# A nanobody meets ferrous iron transport protein A

Let's begin with an arginine. It projects from a strand of our target, ferrous iron transport protein A from Actinomycetes, offering both a charged tip and a long hydrocarbon stem. The site around it mixes other charges with valine, leucine and proline.

Here is the target: MPVPDPAVPPSDPGPVGSPTTGSTEAPGPGPADRLRATAPGTRVVVRSRIVSGFTDTLGELRSCDGTVAVIDTRGGPAQVVVAHVVAMRIVPPPPPRRSQRVPPG

And here is our starting nanobody: QVQLVESGGGLVQAGGSLRLSCAASGSIATTYDMGWYRQAPGKQRELVATIDIFYETDYADSVKGRFTISRDNAKNTVYLQMNSLKPEDTAVYYCRHVLLDGDYLEAYWGQGTQVTVSS

Structure prediction before any mutation:
């Protein structure tokens, strides 16, 4: 049975979904403060407020000067304005991958 | 190598309920996005529900209020609770996981599970 084409699904997310589920912030340090406290080299996903809604930045935190964080993403370094951050999570590193050569065949 | 295994499909009478599960197997990177899609015979595959890494959900209008998506990150599993089922919900349901593999996202699909709602 051929598998479905992974490039076909409607992967256009459109506008970021509305954060309509209850409280936007739990008690304790907010996501901006958590990001400021995150060590460089940590993988993170950060959701930021923008004019049209929200955007996510996913990658390895390179630096944070308290105002701007630089996150190394697949598309290159991205600058995140820390004051605009509305959510963040630390993402564990992927399991180690062996270096793989394409086998003959 | 990641494989998605769906379960929970079957035959149910209109008004009934089913719960679908879809687990990602193997040594697994973090799952960014999880979702359910469905395809009825002769129709295009359509989005049913998604849940992202911040637990924000989105639903097709046709299922709002009847279906609930949830996720268990420890098990790399997404669930779809389907209540008040209608014959028009009959379809093959596919799960989709978007995994963070290294520094990029990669989508995986399940084989599909049949849901049949009889009147």

Every structure and outcome reflects a computed view of the interface, not a laboratory measurement. Residues are numbered sequentially, not by an antibody scheme.

Our arginine is target Arg47, which forms a salt bridge with Asp52 in the binder's CDR2 loop. CDR1 meets target Asp56, Leu58 and Val91, while CDR3 reaches target Arg43, Leu58, Arg74 and Arg97. Each trial changes the best binder so far, which we call the reference.

## 1. Leu100Phe and Asp103Arg

For Leu100Phe with Asp103Arg, the predicted outcome is a loss of affinity. In CDR3, Leu100 rests against target Arg43 and Leu58, and Asp103 grazes target Arg74. The variant cannot be placed reliably. Extra bulk or a positive charge near arginines could be responsible. We keep the starting design.

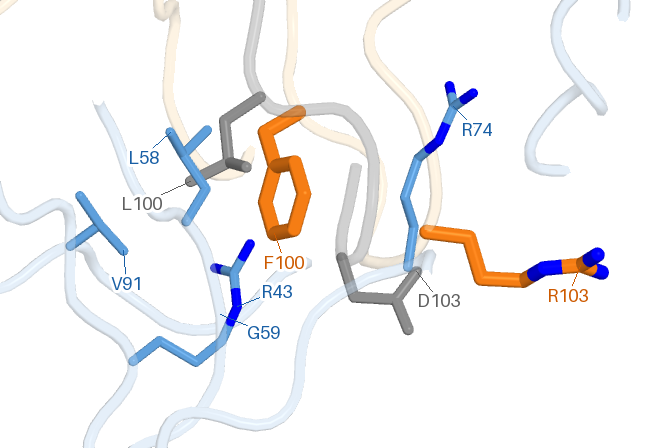
Leu100Phe and Asp103Arg, with old side chains gray, new ones orange, and target residues, including Arg43, Leu58 and Arg74, blue. Throughout, dashed lines are the polar contacts of just the one model drawn; the description keeps to bonds found in a majority of the models.

## 2. Phe54Tyr

With Phe54Tyr, computed binding shows a large decrease. Phe54, in CDR2, nestles among target Val45, Arg47, Ala87, Met88 and Arg89. Tyrosine adds only a hydroxyl, yet no convincing bound arrangement emerges. Perhaps this niche has trouble accommodating a polar tip. Phenylalanine stays.

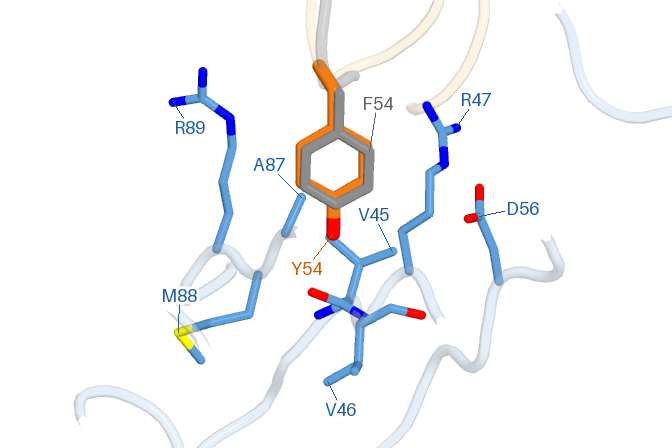
Phe54Tyr laid onto the reference pose, among target Val45, Arg47, Met88 and Arg89.

## 3. Asp33Lys

What Asp33Lys does, basically, is boost predicted binding. Neither side chain at this CDR1 position keeps a steady contact with the target, so direct contacts don't explain it. The binder does shift, bringing its Leu100 against target Val91, and the benefit may be indirect. We carry Lys33 forward.

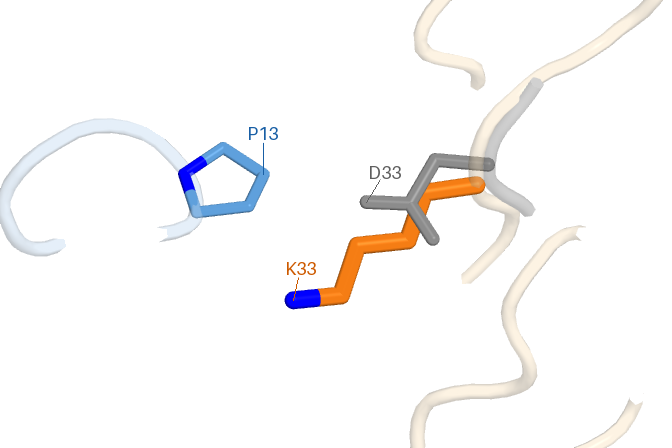
Asp33Lys, shown with target Pro13.

## 4. Tyr104Gly

The Tyr104Gly variant is predicted to bind more tightly than the reference. This CDR3 tyrosine leans on target Arg74, whereas glycine only brushes target Leu58 and Arg74. The binder moves, and its Glu56 gains a hydrogen bond to target Thr20. Removing the ring may let the loop settle more comfortably. Gly104 joins the reference.

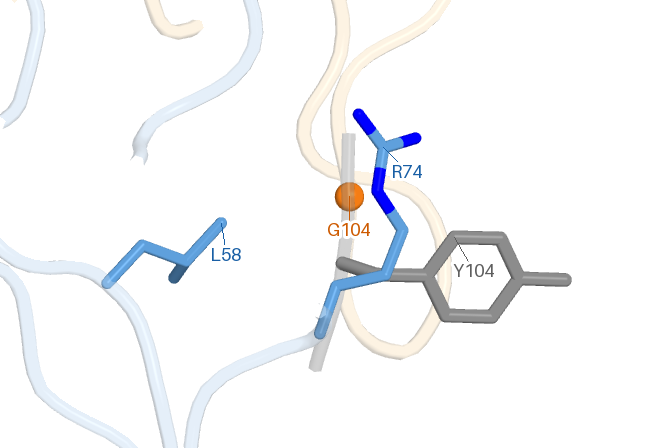
Tyr104Gly beside target Leu58 and Arg74.

## 5. Ile53Met

For Ile53Met, the prediction is essentially unchanged affinity. In CDR2, Ile53 lies against target Val45 and Arg89 and makes a backbone hydrogen bond to the latter. Methionine loses the bond but preserves the packing, which seems enough for this flexible, nonpolar replacement. We stay with isoleucine.

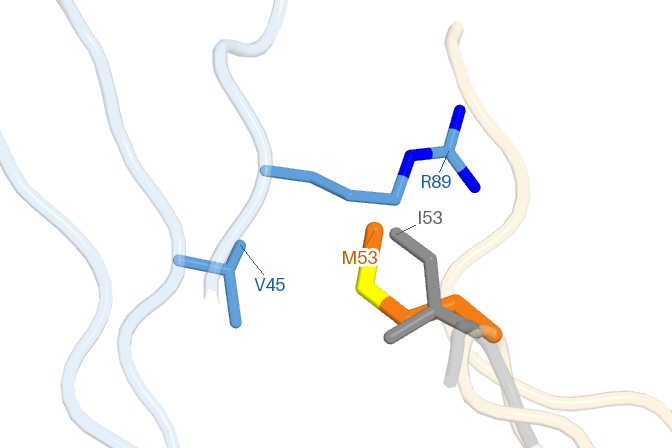
Ile53Met beside target Val45 and Arg89.

## 6. Ile53Phe

The computed effect of Ile53Phe on binding is a steep decrease. The ring retains isoleucine's contacts and even adds target Val91. But the binder shifts, its Glu56 losing the bond to target Thr20 and its Leu100 leaving target Val91. A rigid ring apparently fits here at the expense of contacts elsewhere. We set it aside.

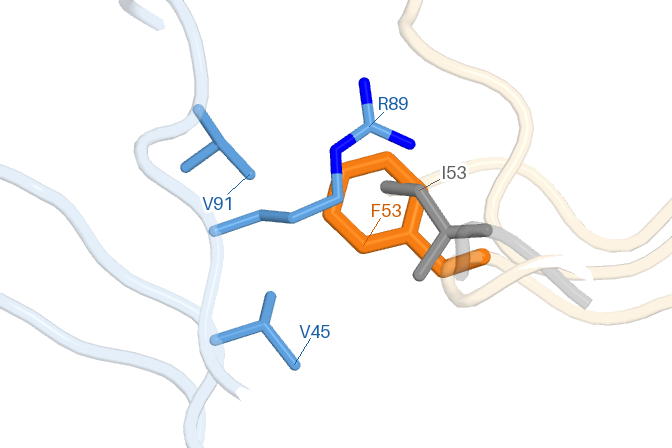
Ile53Phe near target Val45, Arg89 and Val91, with the old binder laid onto the new pose.

## 7. Ala29Thr and Phe54Asp

What Ala29Thr and Phe54Asp do together is sharply reduce predicted binding. Ala29, in CDR1, hardly reaches target Pro95, while binder Phe54 fills the niche around target Val45 and Met88. The variant has no dependable pose. I suspect the trade of a nonpolar ring for a small charge, but this pair cannot isolate it. Neither change is kept.

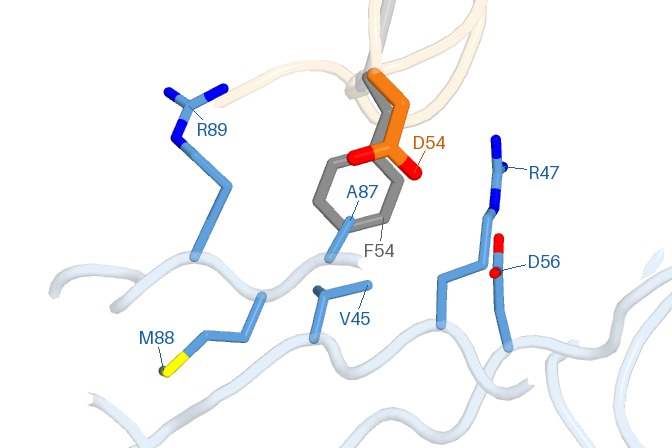
Phe54Asp laid onto the reference pose, among target Val45, Arg47, Met88 and Arg89.

## 8. Leu100Ile and Asp103Leu

With Leu100Ile and Asp103Leu, the binder is expected to hold the target more tightly than the reference does. As the pose adjusts, binder position 100 keeps target Leu58 and Val91 but releases Val45. Binder Asp103 rests only on target Arg74; leucine also reaches target Arg43, Gly59 and Thr73.

Remember that arginine stems offer nonpolar surface, which may suit leucine. Still, the credit belongs to the pair, and both enter the reference.

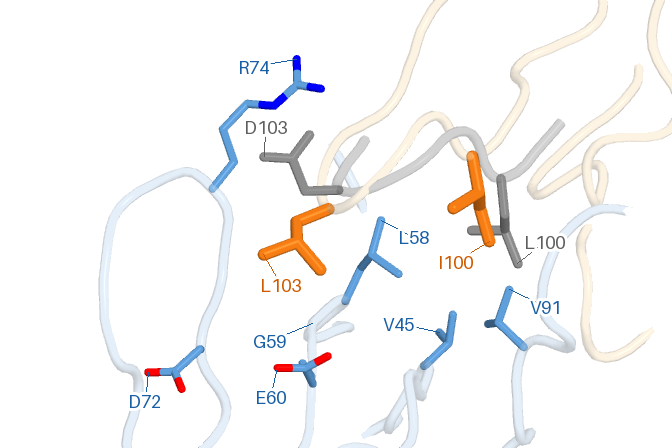
Leu100Ile and Asp103Leu with target Val45, Leu58, Gly59, Arg74 and Val91.

## 9. Phe54Tyr and Ile100Met

For Phe54Tyr with Ile100Met, the predicted outcome is a large loss of affinity. Tyrosine keeps the ring's packing and adds hydrogen bonds to the target backbone at Val45 and Arg89. Methionine adds target Val45 to isoleucine's partners. In the shifted pose, binder Leu103 gains a backbone hydrogen bond with target Arg74 but leaves target Arg43.

The added contacts don't explain the loss, though they may come with strain. The reference stands.

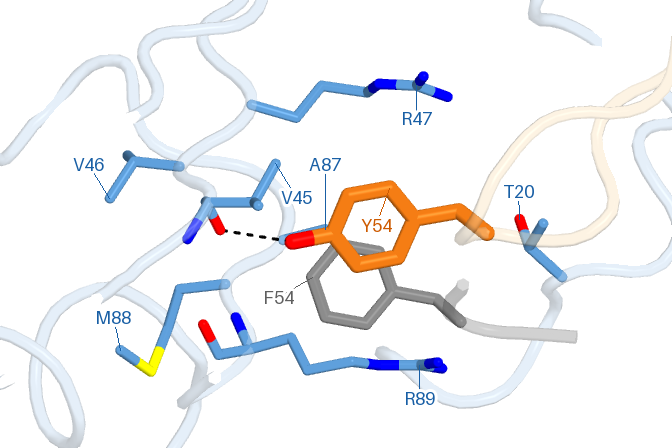
Phe54Tyr with target Thr20, Val45, Arg47, Met88 and Arg89.

## 10. Tyr32Trp

With Tyr32Trp, modelled binding decreases. Tyr32, in CDR1, both touches target Asp56 and hydrogen-bonds to it. Tryptophan lies against target Val45 instead, and the binder moves. A hydroxyl is a natural partner for a carboxylate, and the larger ring seems not to compensate for its absence. We keep tyrosine.

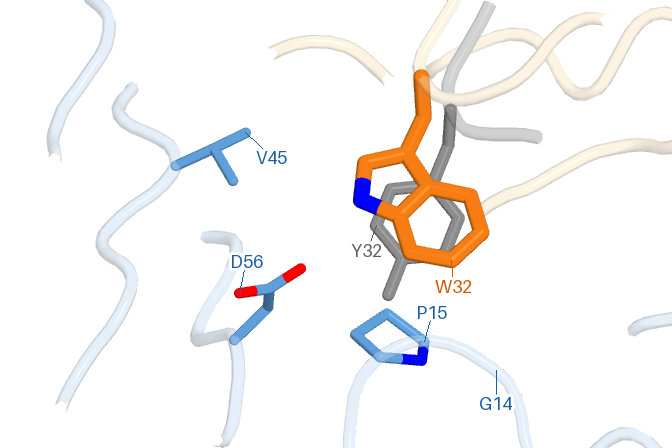
Tyr32Trp with target Pro15, Val45 and Asp56.

## 11. Asp52Trp

What Asp52Trp does is greatly weaken predicted binding. This CDR2 position gives up its salt bridge to target Arg47 for contact with target Pro15. The binder repositions, and its Glu56 takes over the bridge. However, binder Arg71 approaches the like charge of target Arg89, binder Thr30 leaves target Val91, and binder Ile53 loses its backbone bond.

So the location of the acid probably matters as well as its charge. Asp52 remains.

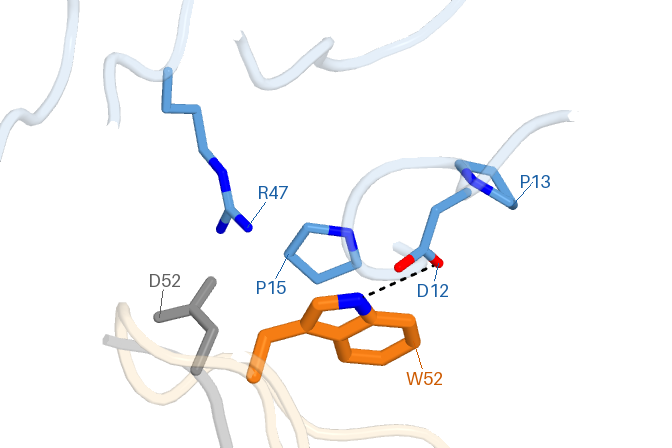
Asp52Trp with target Pro13, Pro15 and Arg47.

## 12. Ala107Asp

The Ala107Asp variant is predicted to bind about as tightly as the reference. The pose moves, but neither residue at this CDR3 position makes lasting contact with the target, which plausibly explains the indifference. We retain alanine.

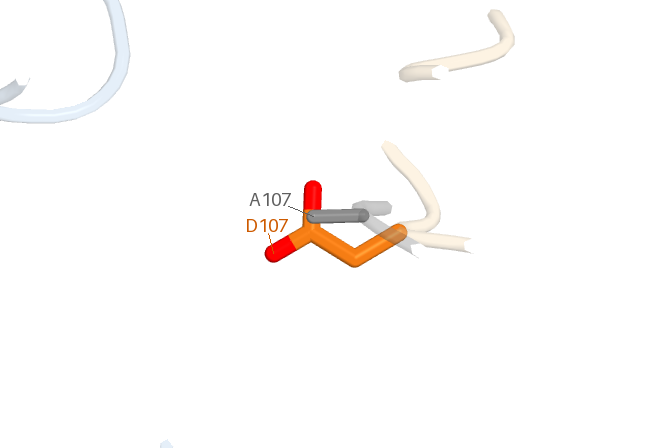
Ala107Asp, with no target residue close enough to draw.

## 13. Tyr32Ile

For Tyr32Ile, the prediction is a large loss of affinity. As with tryptophan, the binder shifts and this side chain meets target Val45 instead of Asp56. Isoleucine offers neither a ring nor a hydroxyl, suggesting that nonpolar contact alone is insufficient here. Tyrosine stays.

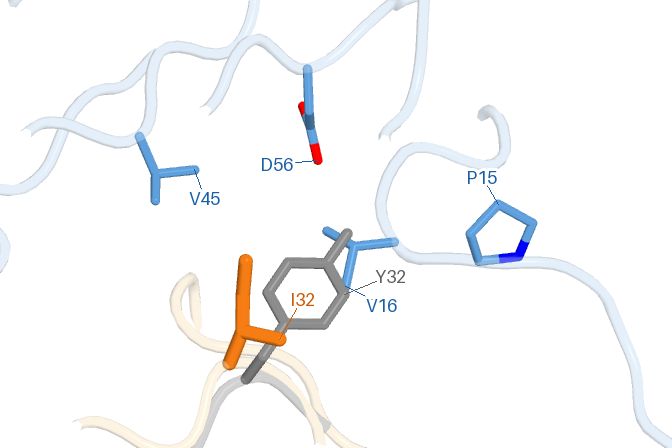
Tyr32Ile with target Pro15, Val45 and Asp56.

## 14. Tyr32Arg

Computed binding for Tyr32Arg shows a sharp decrease. You might expect arginine to replace tyrosine's hydrogen bond with a salt bridge to target Asp56, but no trustworthy pose appears. Tyrosine's shape and reach may matter more than an opposite charge. The reference is unchanged.

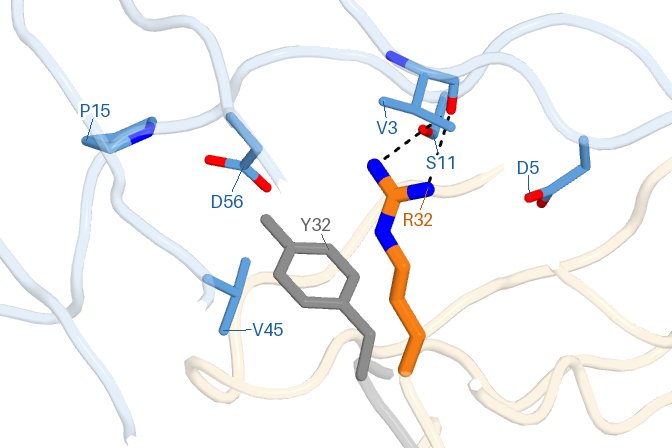
Tyr32Arg with target Pro15, Val45 and Asp56.

## 15. Phe54Tyr

What Phe54Tyr does on its own, in the current reference, is reduce predicted binding. The ring keeps its neighbours and adds hydrogen bonds to the target backbone at Val45, Met88 and Arg89. Meanwhile the binder shifts, its Thr30 leaving target Val91 and its Ile53 losing the backbone bond to target Arg89. Accommodating the hydroxyl may cost more than it returns, and we keep phenylalanine.

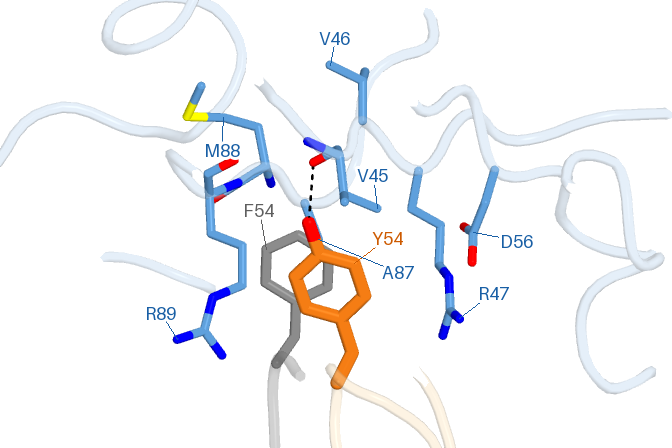
Phe54Tyr among target Val45, Arg47, Met88 and Arg89.

## 16. Phe54Met

The Phe54Met variant is expected to bind roughly as tightly as the reference. Despite a shift in pose, methionine touches the same target residues: Val45, Arg47, Ala87, Met88 and Arg89. This suggests that the niche needs nonpolar bulk, aromatic or otherwise. The reference keeps Phe54.

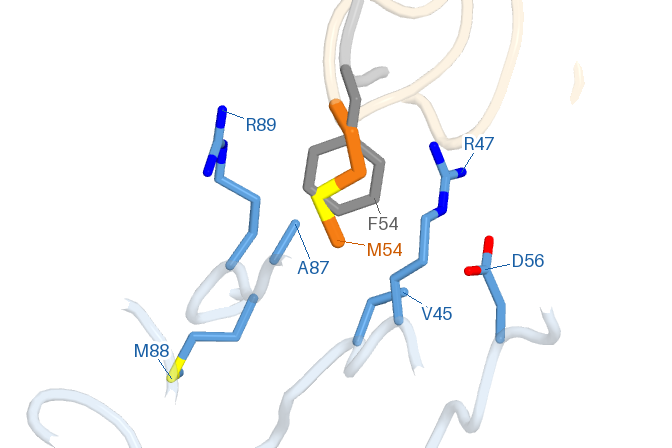
Phe54Met among target Val45, Arg47, Ala87, Met88 and Arg89.

## What this target wants

Our best design carries Asp33Lys, Leu100Ile, Asp103Leu and Tyr104Gly. Its interface is confidently modelled, and its predicted binding is far better than at the start.

Here is its sequence: QVQLVESGGGLVQAGGSLRLSCAASGSIATTYKMGWYRQAPGKQRELVATIDIFYETDYADSVKGRFTISRDNAKNTVYLQMNSLKPEDTAVYYCRHVLIDGLGLEAYWGQGTQVTVSS

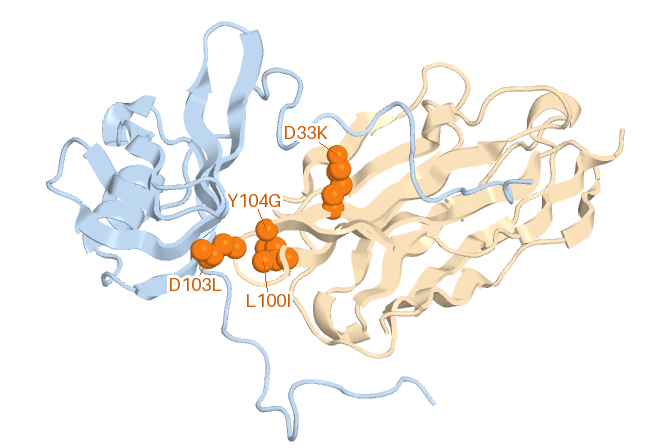
The final complex, with the target pale blue, the binder pale orange and side chains that differ from the start as orange spheres.

In CDR2, the predictions favor Asp52 opposite target Arg47, isoleucine or methionine at 53 against target Val45 and Arg89, and phenylalanine or methionine at 54 in the adjoining niche. In CDR1, they favor Tyr32 bonding to target Asp56, and lysine over aspartate at 33, apparently for indirect reasons. In CDR3, they favor glycine over tyrosine at 104, and the pairing of Ile100, against target Leu58 and Val91, with Leu103, against target Arg43 and Arg74.

They argue against replacing binder Tyr32, putting a bulky ring at 52 or 53, or adding polarity at 54. Above all, they favor side chains that let the three loops sit well together, since a contact gained in one place can cost others across the interface.